# Shaping a minibinder for PraB, swap by swap

Our starting design is a 65-residue minibinder with three helices and no reliably predicted way of sitting on its target, PraB, the protein activator of alkane oxidation from Pseudomonas. All structures and binding effects here are computed, not measured.

Target sequence: MNPYGTALKILALLGLGIWSLASSAFTPWGPFTATGPLTVKYNPALPAATCTLTVHGLANGGVAQLHAATIGGANPICSTVAAQGLPWGWQPTSATAVNFSGMSIRIGTVTCGTGATVLATSWSNAGNSLSASSQPLGGCTLQSLTLTTSPALTLP

Starting binder: SSFSSEEMEELQRLAKEYLSPEDQKLFAEIMEEINKTNGKGNSPDHQEFLRQMLELLRQKKKERQ

Folding the sequences together gives this model.
């Protein structure tokens, strides 16, 4: 058994990977609201739900914590949709990428997403916006999401 | 183009036959929301939901045949 080979491999991975991921942070710190369209395919027997998601959050220490969320919109499915599993998180991974963690919604008895869910999202400073497309959301499919912040947040 | 009464009758029949009891409950909740505005005017979004729902159920019927 060679314990030095294992330890060396772990040290090399830590040295190369960690520094790059910690380079971007939301500014300014403080409360914000984000709103925009959300489309989820949650049930093959029902039309996709296209709704308006509004979240309230706090940018602090380079990340954001989302402590409130409401779902509305003119599509009649939207009145049956509830956010759950708050708080959710936004963790930047670069100036243009954000992990959206913990997003979960309930539509009737269907739960889309869990506390372990991480959505890969793109960030745009020009639009003050987070966006995501076609990817899993728990037992559902996130087809699209775009949230625009107010006041503007940036990733330097 | 308005969603016809004939289409609504077909929608209701297909929903009863091809949706699970849980999906029927969710469908009923959505229909209740649509019906709240029925006497006040037609919503284009409600009409589109009804057409999308009917198409999905017609496809489910075809797959079982």
């Amino acid at each position: 058994m060679n314990p030095y080979g294992t330890a060396l491999k772990i040290l090399a991975l830590l040295g190369l990977g960690i520094w790059s991921l910690a380079s971007s942070a939301f500014t300014p710190w403080g409360p914000f609201t984000a709103t925009g369209p959300l489309t989820v395919k949650y049930n093959p027997a029902l039309p996709a739900a296209t709704c308006t998601l509004t979240v309230h959050g706090l940018a602090n220490g380079g990340v954001a914590q989302l402590h409130a969320a409401t779902i509305g919109g003119a599509n009649p499915i939207c009145s049956t949709v509830a956010a759950q599993g708050l708080p959710w998180g936004w963790q930047p991974t670069s100036a243009t990428a954000v992990n959206f963690s913990g997003m979960s919604i309930r539509i009737g008895t269907v739960t889309c997403g869990t506390g372990a869910t991480v959505l890969a999202t793109s960030w745009s400073n020009a639009g003050n916006s987070l966006s995501a497309s076609s990817q899993p959301l728990g037992g559902c499919t996130l087809q699209s999401l775009t949230l625009t912040t107010s006041p503007a947040l940036t990733l330097p | 183009s308005s969603f016809s009464s004939e289409e609504m009758e077909e929608l209701q029949r297909l929903a009863k036959e091809y949706l699970s009891p849980e999906d029927q409950k969710l469908f009923a909740e959505i229909m209740e929301e649509i019906n709240k505005t029925n006497g006040k005017g037609n919503s284009p979004d409600h009409q589109e939901f009804l057409r999308q729902m009917l198409e999905l159920l017609r496809q489910k019927k075809k797959e079982r045949q």

Each mutant is built from the best design so far, the current lead, and compared with it. Swaps are always in the binder.

## 1. L26I and I34V

Both positions lie in helix 2, with no dependable contacts yet. Is complex formation favoured or disfavoured by L26I with I34V?

Prediction: Favoured. This mutant becomes the current lead.

The binder now has a defined pose, with I26 against target V110 and V34 against target P76. These beta-branched side chains may fit the nonpolar surfaces better, though the pairing hides each one's share.

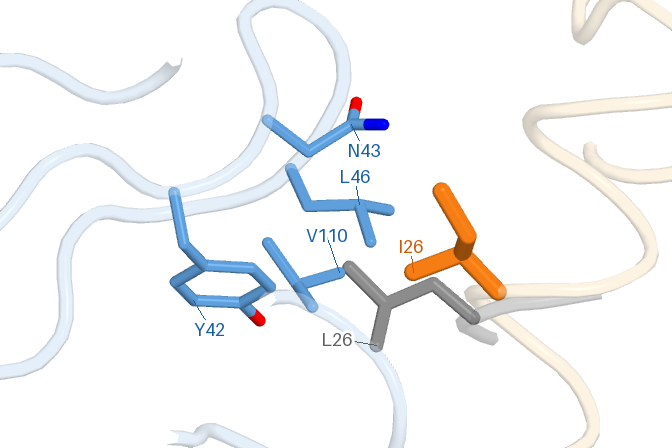
L26I near target Y42, N43, L46 and V110, with the old binder overlaid on the new pose (old side chain gray, new orange, target residues blue). In every panel, a dashed line is a polar contact in that particular model; the text goes by what most predictions agree on, which may be fewer bonds.

## 2. L56T

In helix 3, L56 rests against target A45, L46 and P47. Good or bad for binding: L56T?

Prediction: Good, by a large margin. T56 is carried forward.

Threonine keeps target L46 and P47 but lets go of A45, while binder N38 loses its contact with target P76. Lost contacts hardly explain a gain, but a shorter side chain may let the helix settle more comfortably against this loop.

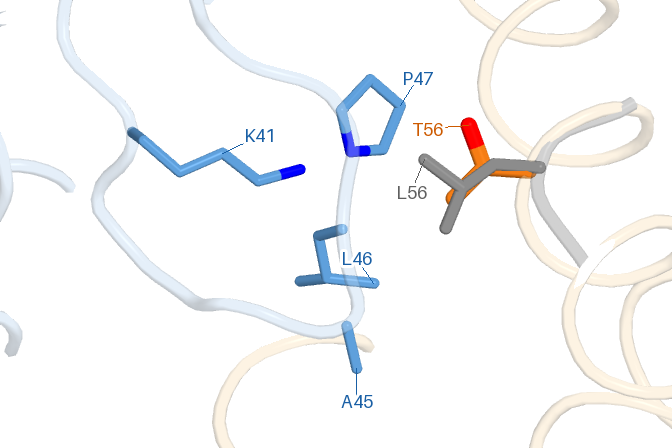
L56T beside target K41, A45, L46 and P47.

## 3. V34I

V34 in helix 2 nestles against target P76 and I77. Which better describes the V34I mutant: a stronger predicted binder than the current lead, or a weaker one?

Prediction: A much weaker one. V34 stays.

Restoring the original isoleucine leaves the binder without a reliable pose. It adds just one carbon, which suggests that space beside the target proline is tight.

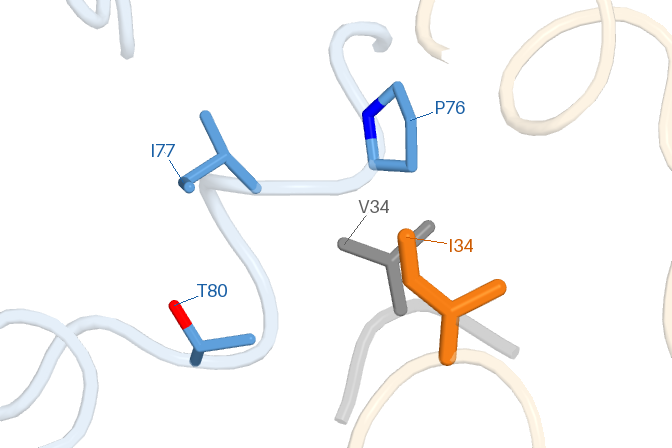
V34I with target P76, I77 and T80.

## 4. A28L, E29D, T37K and D45A

In helix 2, A28 has no lasting target contact, E29 touches and hydrogen-bonds to target T109, and T37 grazes target P76 and S79. D45 in helix 3 meets target A74. Suppose A28L, E29D, T37K and D45A were present. Would this be a poorer binder?

Prediction: No, about as good as before. The swaps are not kept.

D29 still touches target T109 but loses the hydrogen bond. K37 leans on target S79, binder A45 skims target A74 and P76, and L28 finds no partner. Binder N38 now touches target P76 and hydrogen-bonds to its backbone and to S79, so gains and losses may cancel.

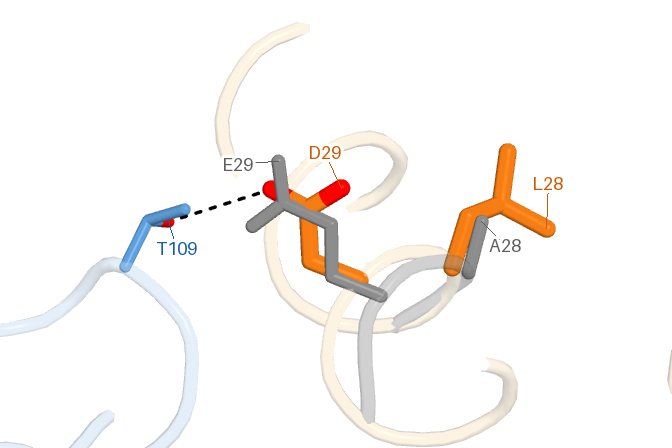
E29D and A28L with target T109.

## 5. I26M

I26 in helix 2 sits against target V110. Does I26M weaken or strengthen binding?

Prediction: It weakens it greatly. I26 stays.

Methionine reaches target Y42 and N43 as well as V110, so touching more is not enough. Its flexible chain may cost more to hold in place than compact isoleucine.

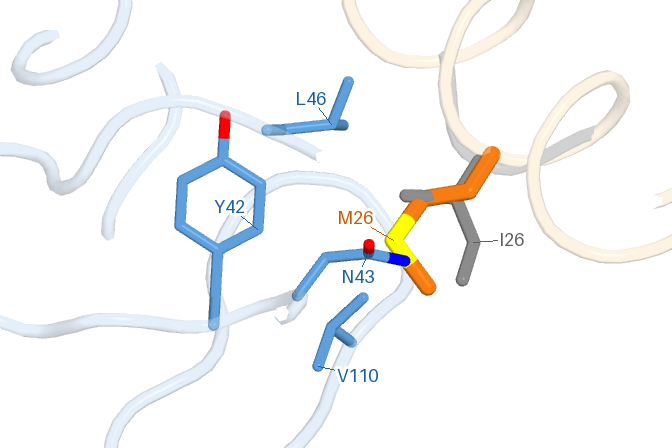
I26M among target Y42, N43, L46 and V110.

## 6. I26R, F27I, I30V and K60L

Along helix 2, I26 meets target V110, F27 meets target L46, and I30 meets target I77 and I107. K60 in helix 3 lies against target A45. Do I26R, F27I, I30V and K60L favour or disfavour the complex?

Prediction: They strongly disfavour it. None is kept.

No dependable pose emerges. Putting a charge into a nonpolar patch while shrinking two neighbours plausibly spoils the fit, but no single swap can be blamed.

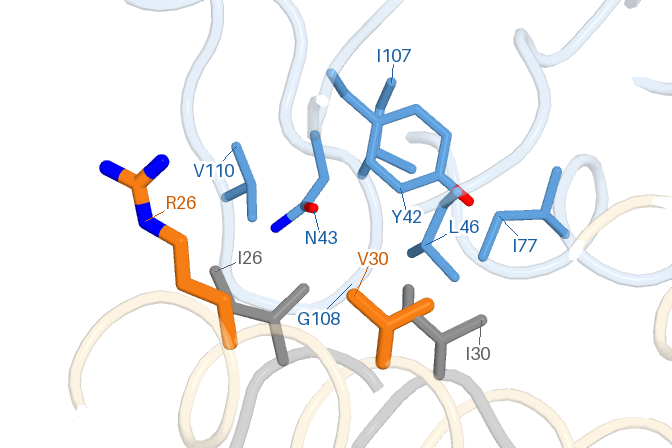
I30V and I26R with target residues including Y42, I77, I107 and V110.

## 7. D23M, F27Y, E33M and L57M

In helix 2, D23 hydrogen-bonds to target N43, F27 contacts target L46, and E33 rests on target T80. L57 in helix 3 brushes target A45. Are D23M, F27Y, E33M and L57M good or bad for binding?

Prediction: Very bad. The current lead stands.

The binder's placement becomes uncertain. Methionine cannot reproduce aspartate's hydrogen bond, and tyrosine brings a hydroxyl to a greasy contact; either could contribute.

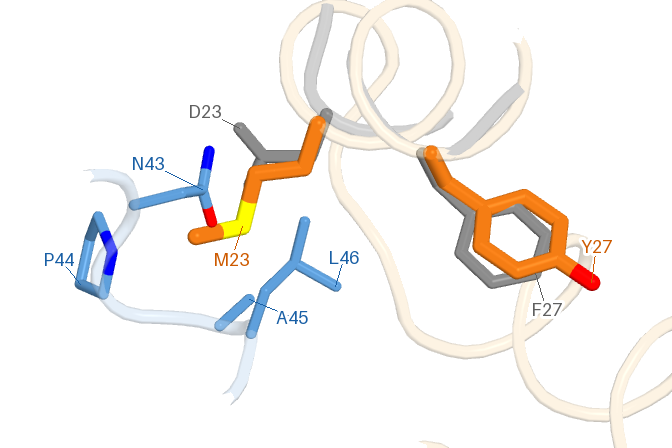
D23M and F27Y, overlaid on the earlier design's pose, near target N43, P44, A45 and L46.

## 8. F27Y, Q52K, M53L and K60M

F27 in helix 2 touches target L46. In helix 3, Q52 grazes target P47 and N75, M53 covers target L46 and P47, and K60 meets target A45. With F27Y, Q52K, M53L and K60M, should we expect a stronger binder or a weaker one?

Prediction: A far weaker one. All four are dropped.

There is no trustworthy pose to inspect. F27Y is a suspect again, although branched leucine at 53 might also fit the target loop less well than methionine.

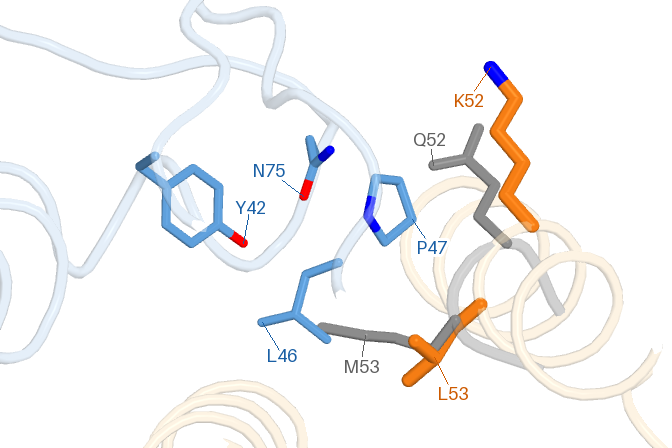
M53L and Q52K beside target Y42, L46, P47 and N75.

## 9. E33L, M53Y, T56V and K60M

E33 in helix 2 contacts target T80. In helix 3, M53 and T56 share target L46 and P47, while K60 touches target A45. Suppose we have E33L, M53Y, T56V and K60M. Would binding be poorer?

Prediction: Yes, much poorer. Nothing carries forward.

The mutant finds no clear seat. A bulky tyrosine might crowd the target loop, but the accompanying swaps leave the cause open.

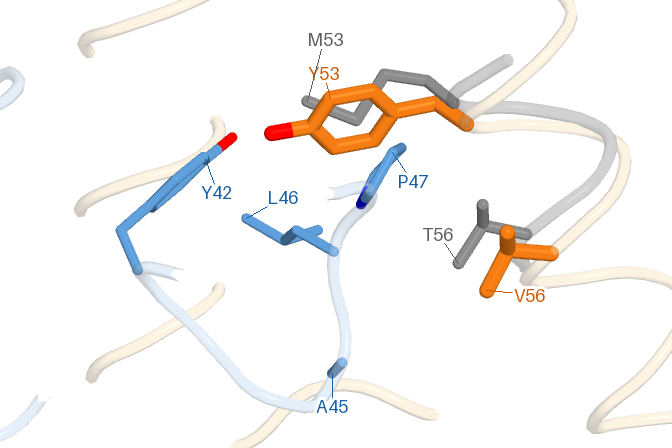
T56V and M53Y, overlaid on the earlier design's pose, with target Y42, A45, L46 and P47.

## 10. I30M, E33I, H46Q and M53A

In helix 2, I30 presses on target I77 and I107, and E33 on target T80. In helix 3, H46 skims target P76 and M53 meets target L46 and P47. Do I30M, E33I, H46Q and M53A weaken or strengthen binding?

Prediction: They weaken it sharply. The current lead is unchanged.

The pose is again unresolved. Alanine removes most of the nonpolar side chain at 53, one plausible cause among several.

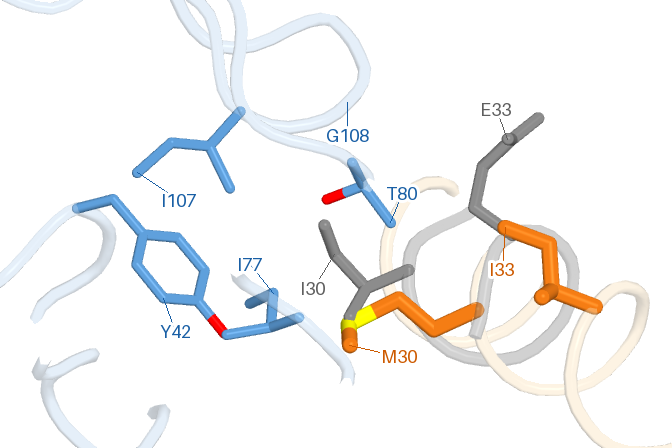
I30M and E33I, overlaid on the earlier design's pose, near target Y42, I77, T80, I107 and G108.

## 11. E29N, V34L, T37L and D45V

In helix 2, E29 hydrogen-bonds to target T109, V34 contacts target P76 and I77, and T37 brushes target P76 and S79. D45 in helix 3 touches target A74. Is complex formation favoured or disfavoured by E29N, V34L, T37L and D45V?

Prediction: Heavily disfavoured. These swaps are set aside.

The binder cannot be placed with confidence. Leucine at 34 may share isoleucine's apparent size problem, though it is not tested alone.

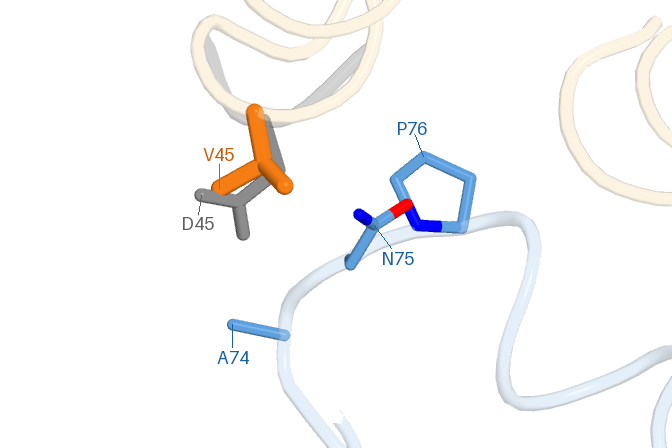
D45V next to target A74, N75 and P76.

## 12. G41A and T56V

G41 sits in a binder loop without a regular target partner, and T56 in helix 3 touches target L46 and P47. Good or bad for binding: G41A with T56V?

Prediction: Bad. G41 and T56 stay.

V56 retains only target P47, and binder A41 gains no steady contact. Valine is about threonine's size, so the hydroxyl may matter, or the loop may need glycine's flexibility.

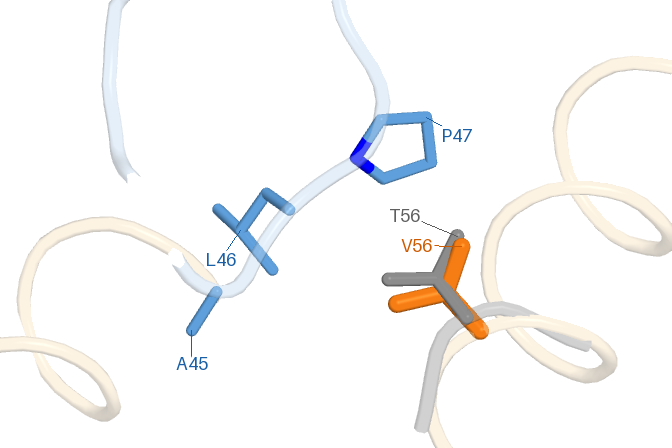
T56V beside target A45, L46 and P47.

## 13. E33I and V34I

In helix 2, E33 lies against target T80 and V34 against target P76 and I77. Is the mutant with E33I and V34I expected to be a stronger or a weaker binder?

Prediction: A weaker one. Neither swap is kept.

I33 still meets target T80, but I34 holds only target P76, and binder I30 loses target I107. The extra bulk at 34 may nudge the helix out of position.

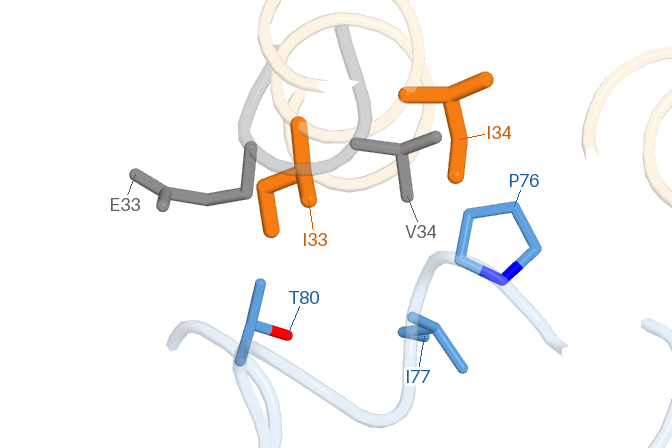
V34I and E33I with target P76, I77 and T80.

## 14. A15M and E63A

Neither A15 in helix 1 nor E63 in helix 3 consistently touches the target. Suppose A15M and E63A were present. Would the binder be poorer?

Prediction: Yes, far poorer. Both are discarded.

Neither new residue makes a steady target contact. Elsewhere, binder E33 gains a salt bridge to target R106, binder N38 hydrogen-bonds to the backbone of target P76, and binder V34 loses target I77. These changes do not readily explain so large a drop; altered packing within the binder is one possibility.

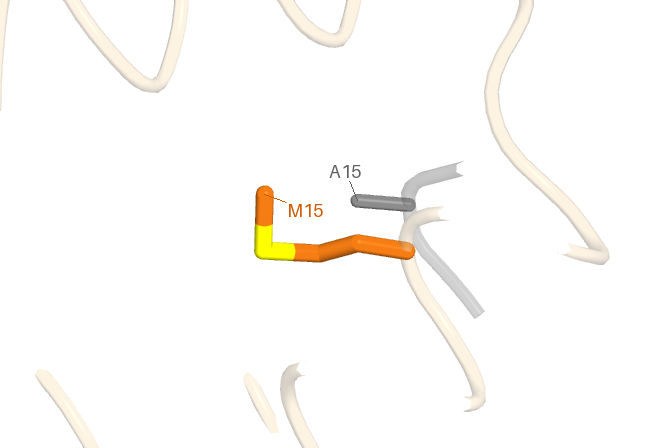
A15M, with no target residue near enough to draw.

## 15. S5P, D23S, E29N and N38H

S5 in helix 1 and N38 in helix 2 lack steady target contacts. Also in helix 2, D23 and E29 hydrogen-bond to target N43 and T109, respectively. Do S5P, D23S, E29N and N38H weaken or strengthen binding?

Prediction: They strengthen it. All four join the current lead.

S23 preserves the bond to target N43, N29 touches target T109 and bonds to its backbone, and H38 settles against target P76. P5 makes no lasting contact, and V34 loses target I77. The histidine ring and shorter hydrogen-bonding side chains may suit this surface, but the credit belongs to the set.

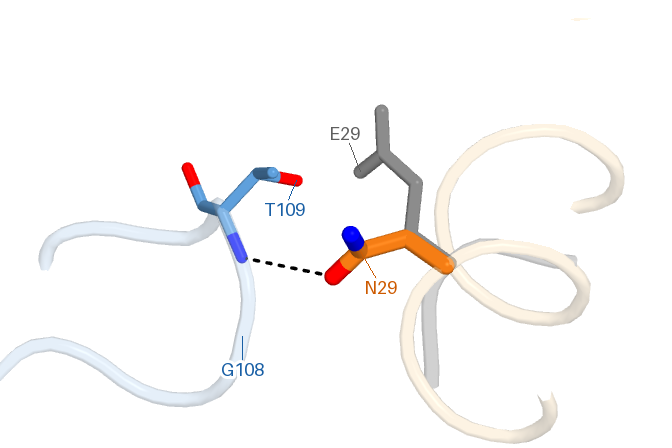
E29N beside target G108 and T109.

## 16. E33I and V34I

In the current lead's helix 2, E33 touches target T80 and V34 touches target P76. In this setting, do E33I and V34I favour or disfavour the complex?

Prediction: They disfavour it severely. E33 and V34 remain.

Unlike mutant 13, this one has no reliable pose. With binder H38 also against target P76, there may be even less room for isoleucine.

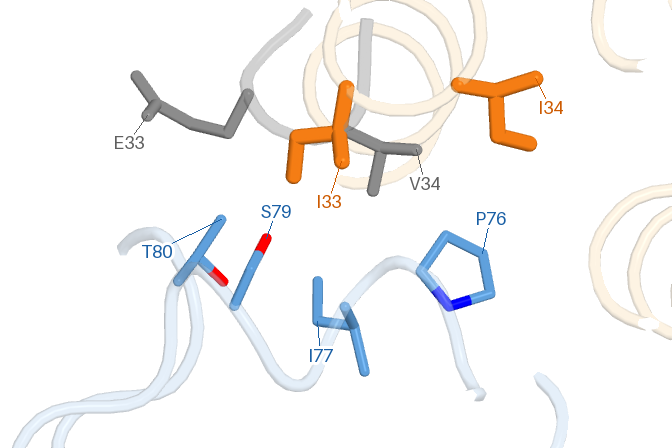
E33I and V34I near target P76, I77, S79 and T80.

## 17. N29E, V34I, H38N and T56L

In helix 2, N29 bonds to the backbone of target T109, while V34 and H38 share target P76. T56 in helix 3 meets target L46 and P47. Good or bad for binding: restoring the starting residues with N29E, V34I, H38N and T56L?

Prediction: Very bad. The current lead holds.

The defined pose disappears, consistent with the single swaps that favour valine at 34 and threonine at 56.

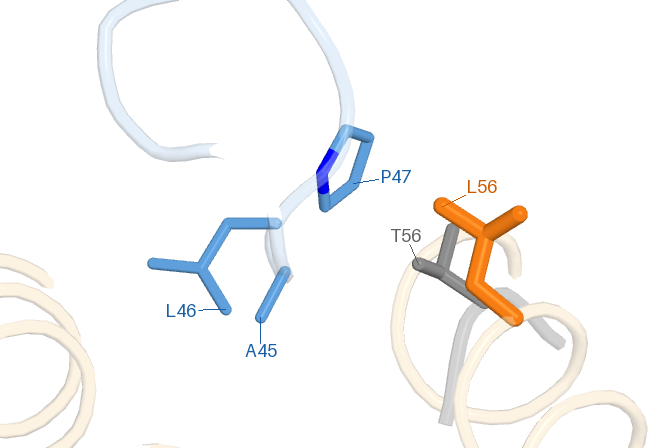
T56L, overlaid on the earlier design's pose, with target A45, L46 and P47.

## The resulting design

The best design overall is mutant 15, carrying S5P, D23S, L26I, E29N, I34V, N38H and L56T. It is predicted to bind far better than the start, with a confidently modelled interface.

Final binder: SSFSPEEMEELQRLAKEYLSPESQKIFANIMEEVNKTHGKGNSPDHQEFLRQMLETLRQKKKERQ

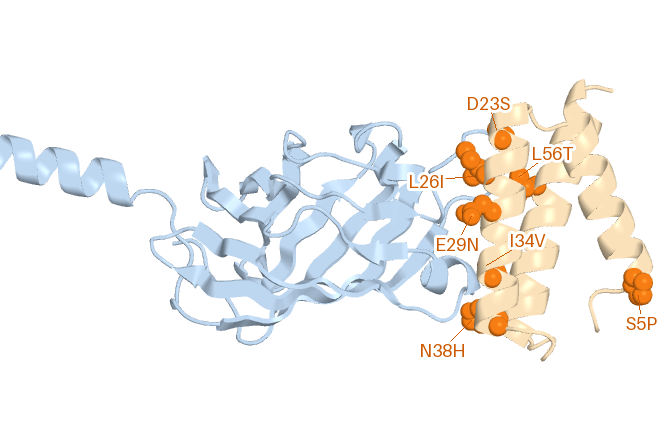
The whole final complex, with the target pale blue, the binder pale orange and side chains that differ from the start as orange spheres.

## What PraB wants from a binder

The predictions favour a closely fitted, largely nonpolar face across two helices. From helix 2, I26 meets target Y42 and V110, F27 meets target L46, I30 meets target I77, and V34 and H38 meet target P76. From helix 3, F49 covers target P76 and I77, while Q52, M53, T56 and K60 line the target loop from A45 to P47.

The clearest preferences are for compact, beta-branched side chains: isoleucine over methionine at 26, valine over isoleucine at 34, and threonine over leucine at 56. Short polar residues at 23 and 29 supply hydrogen bonds to target N43 and the T109 backbone, though they and H38 are supported only as part of a group.

The predictions argue against extra bulk at 34 or 56 and, less certainly, against a charge at 26 or replacing F27, I30 or M53. Even positions away from the interface deserve care. Across these mutants, the fit of a side chain appears to matter more than how much of the target it reaches.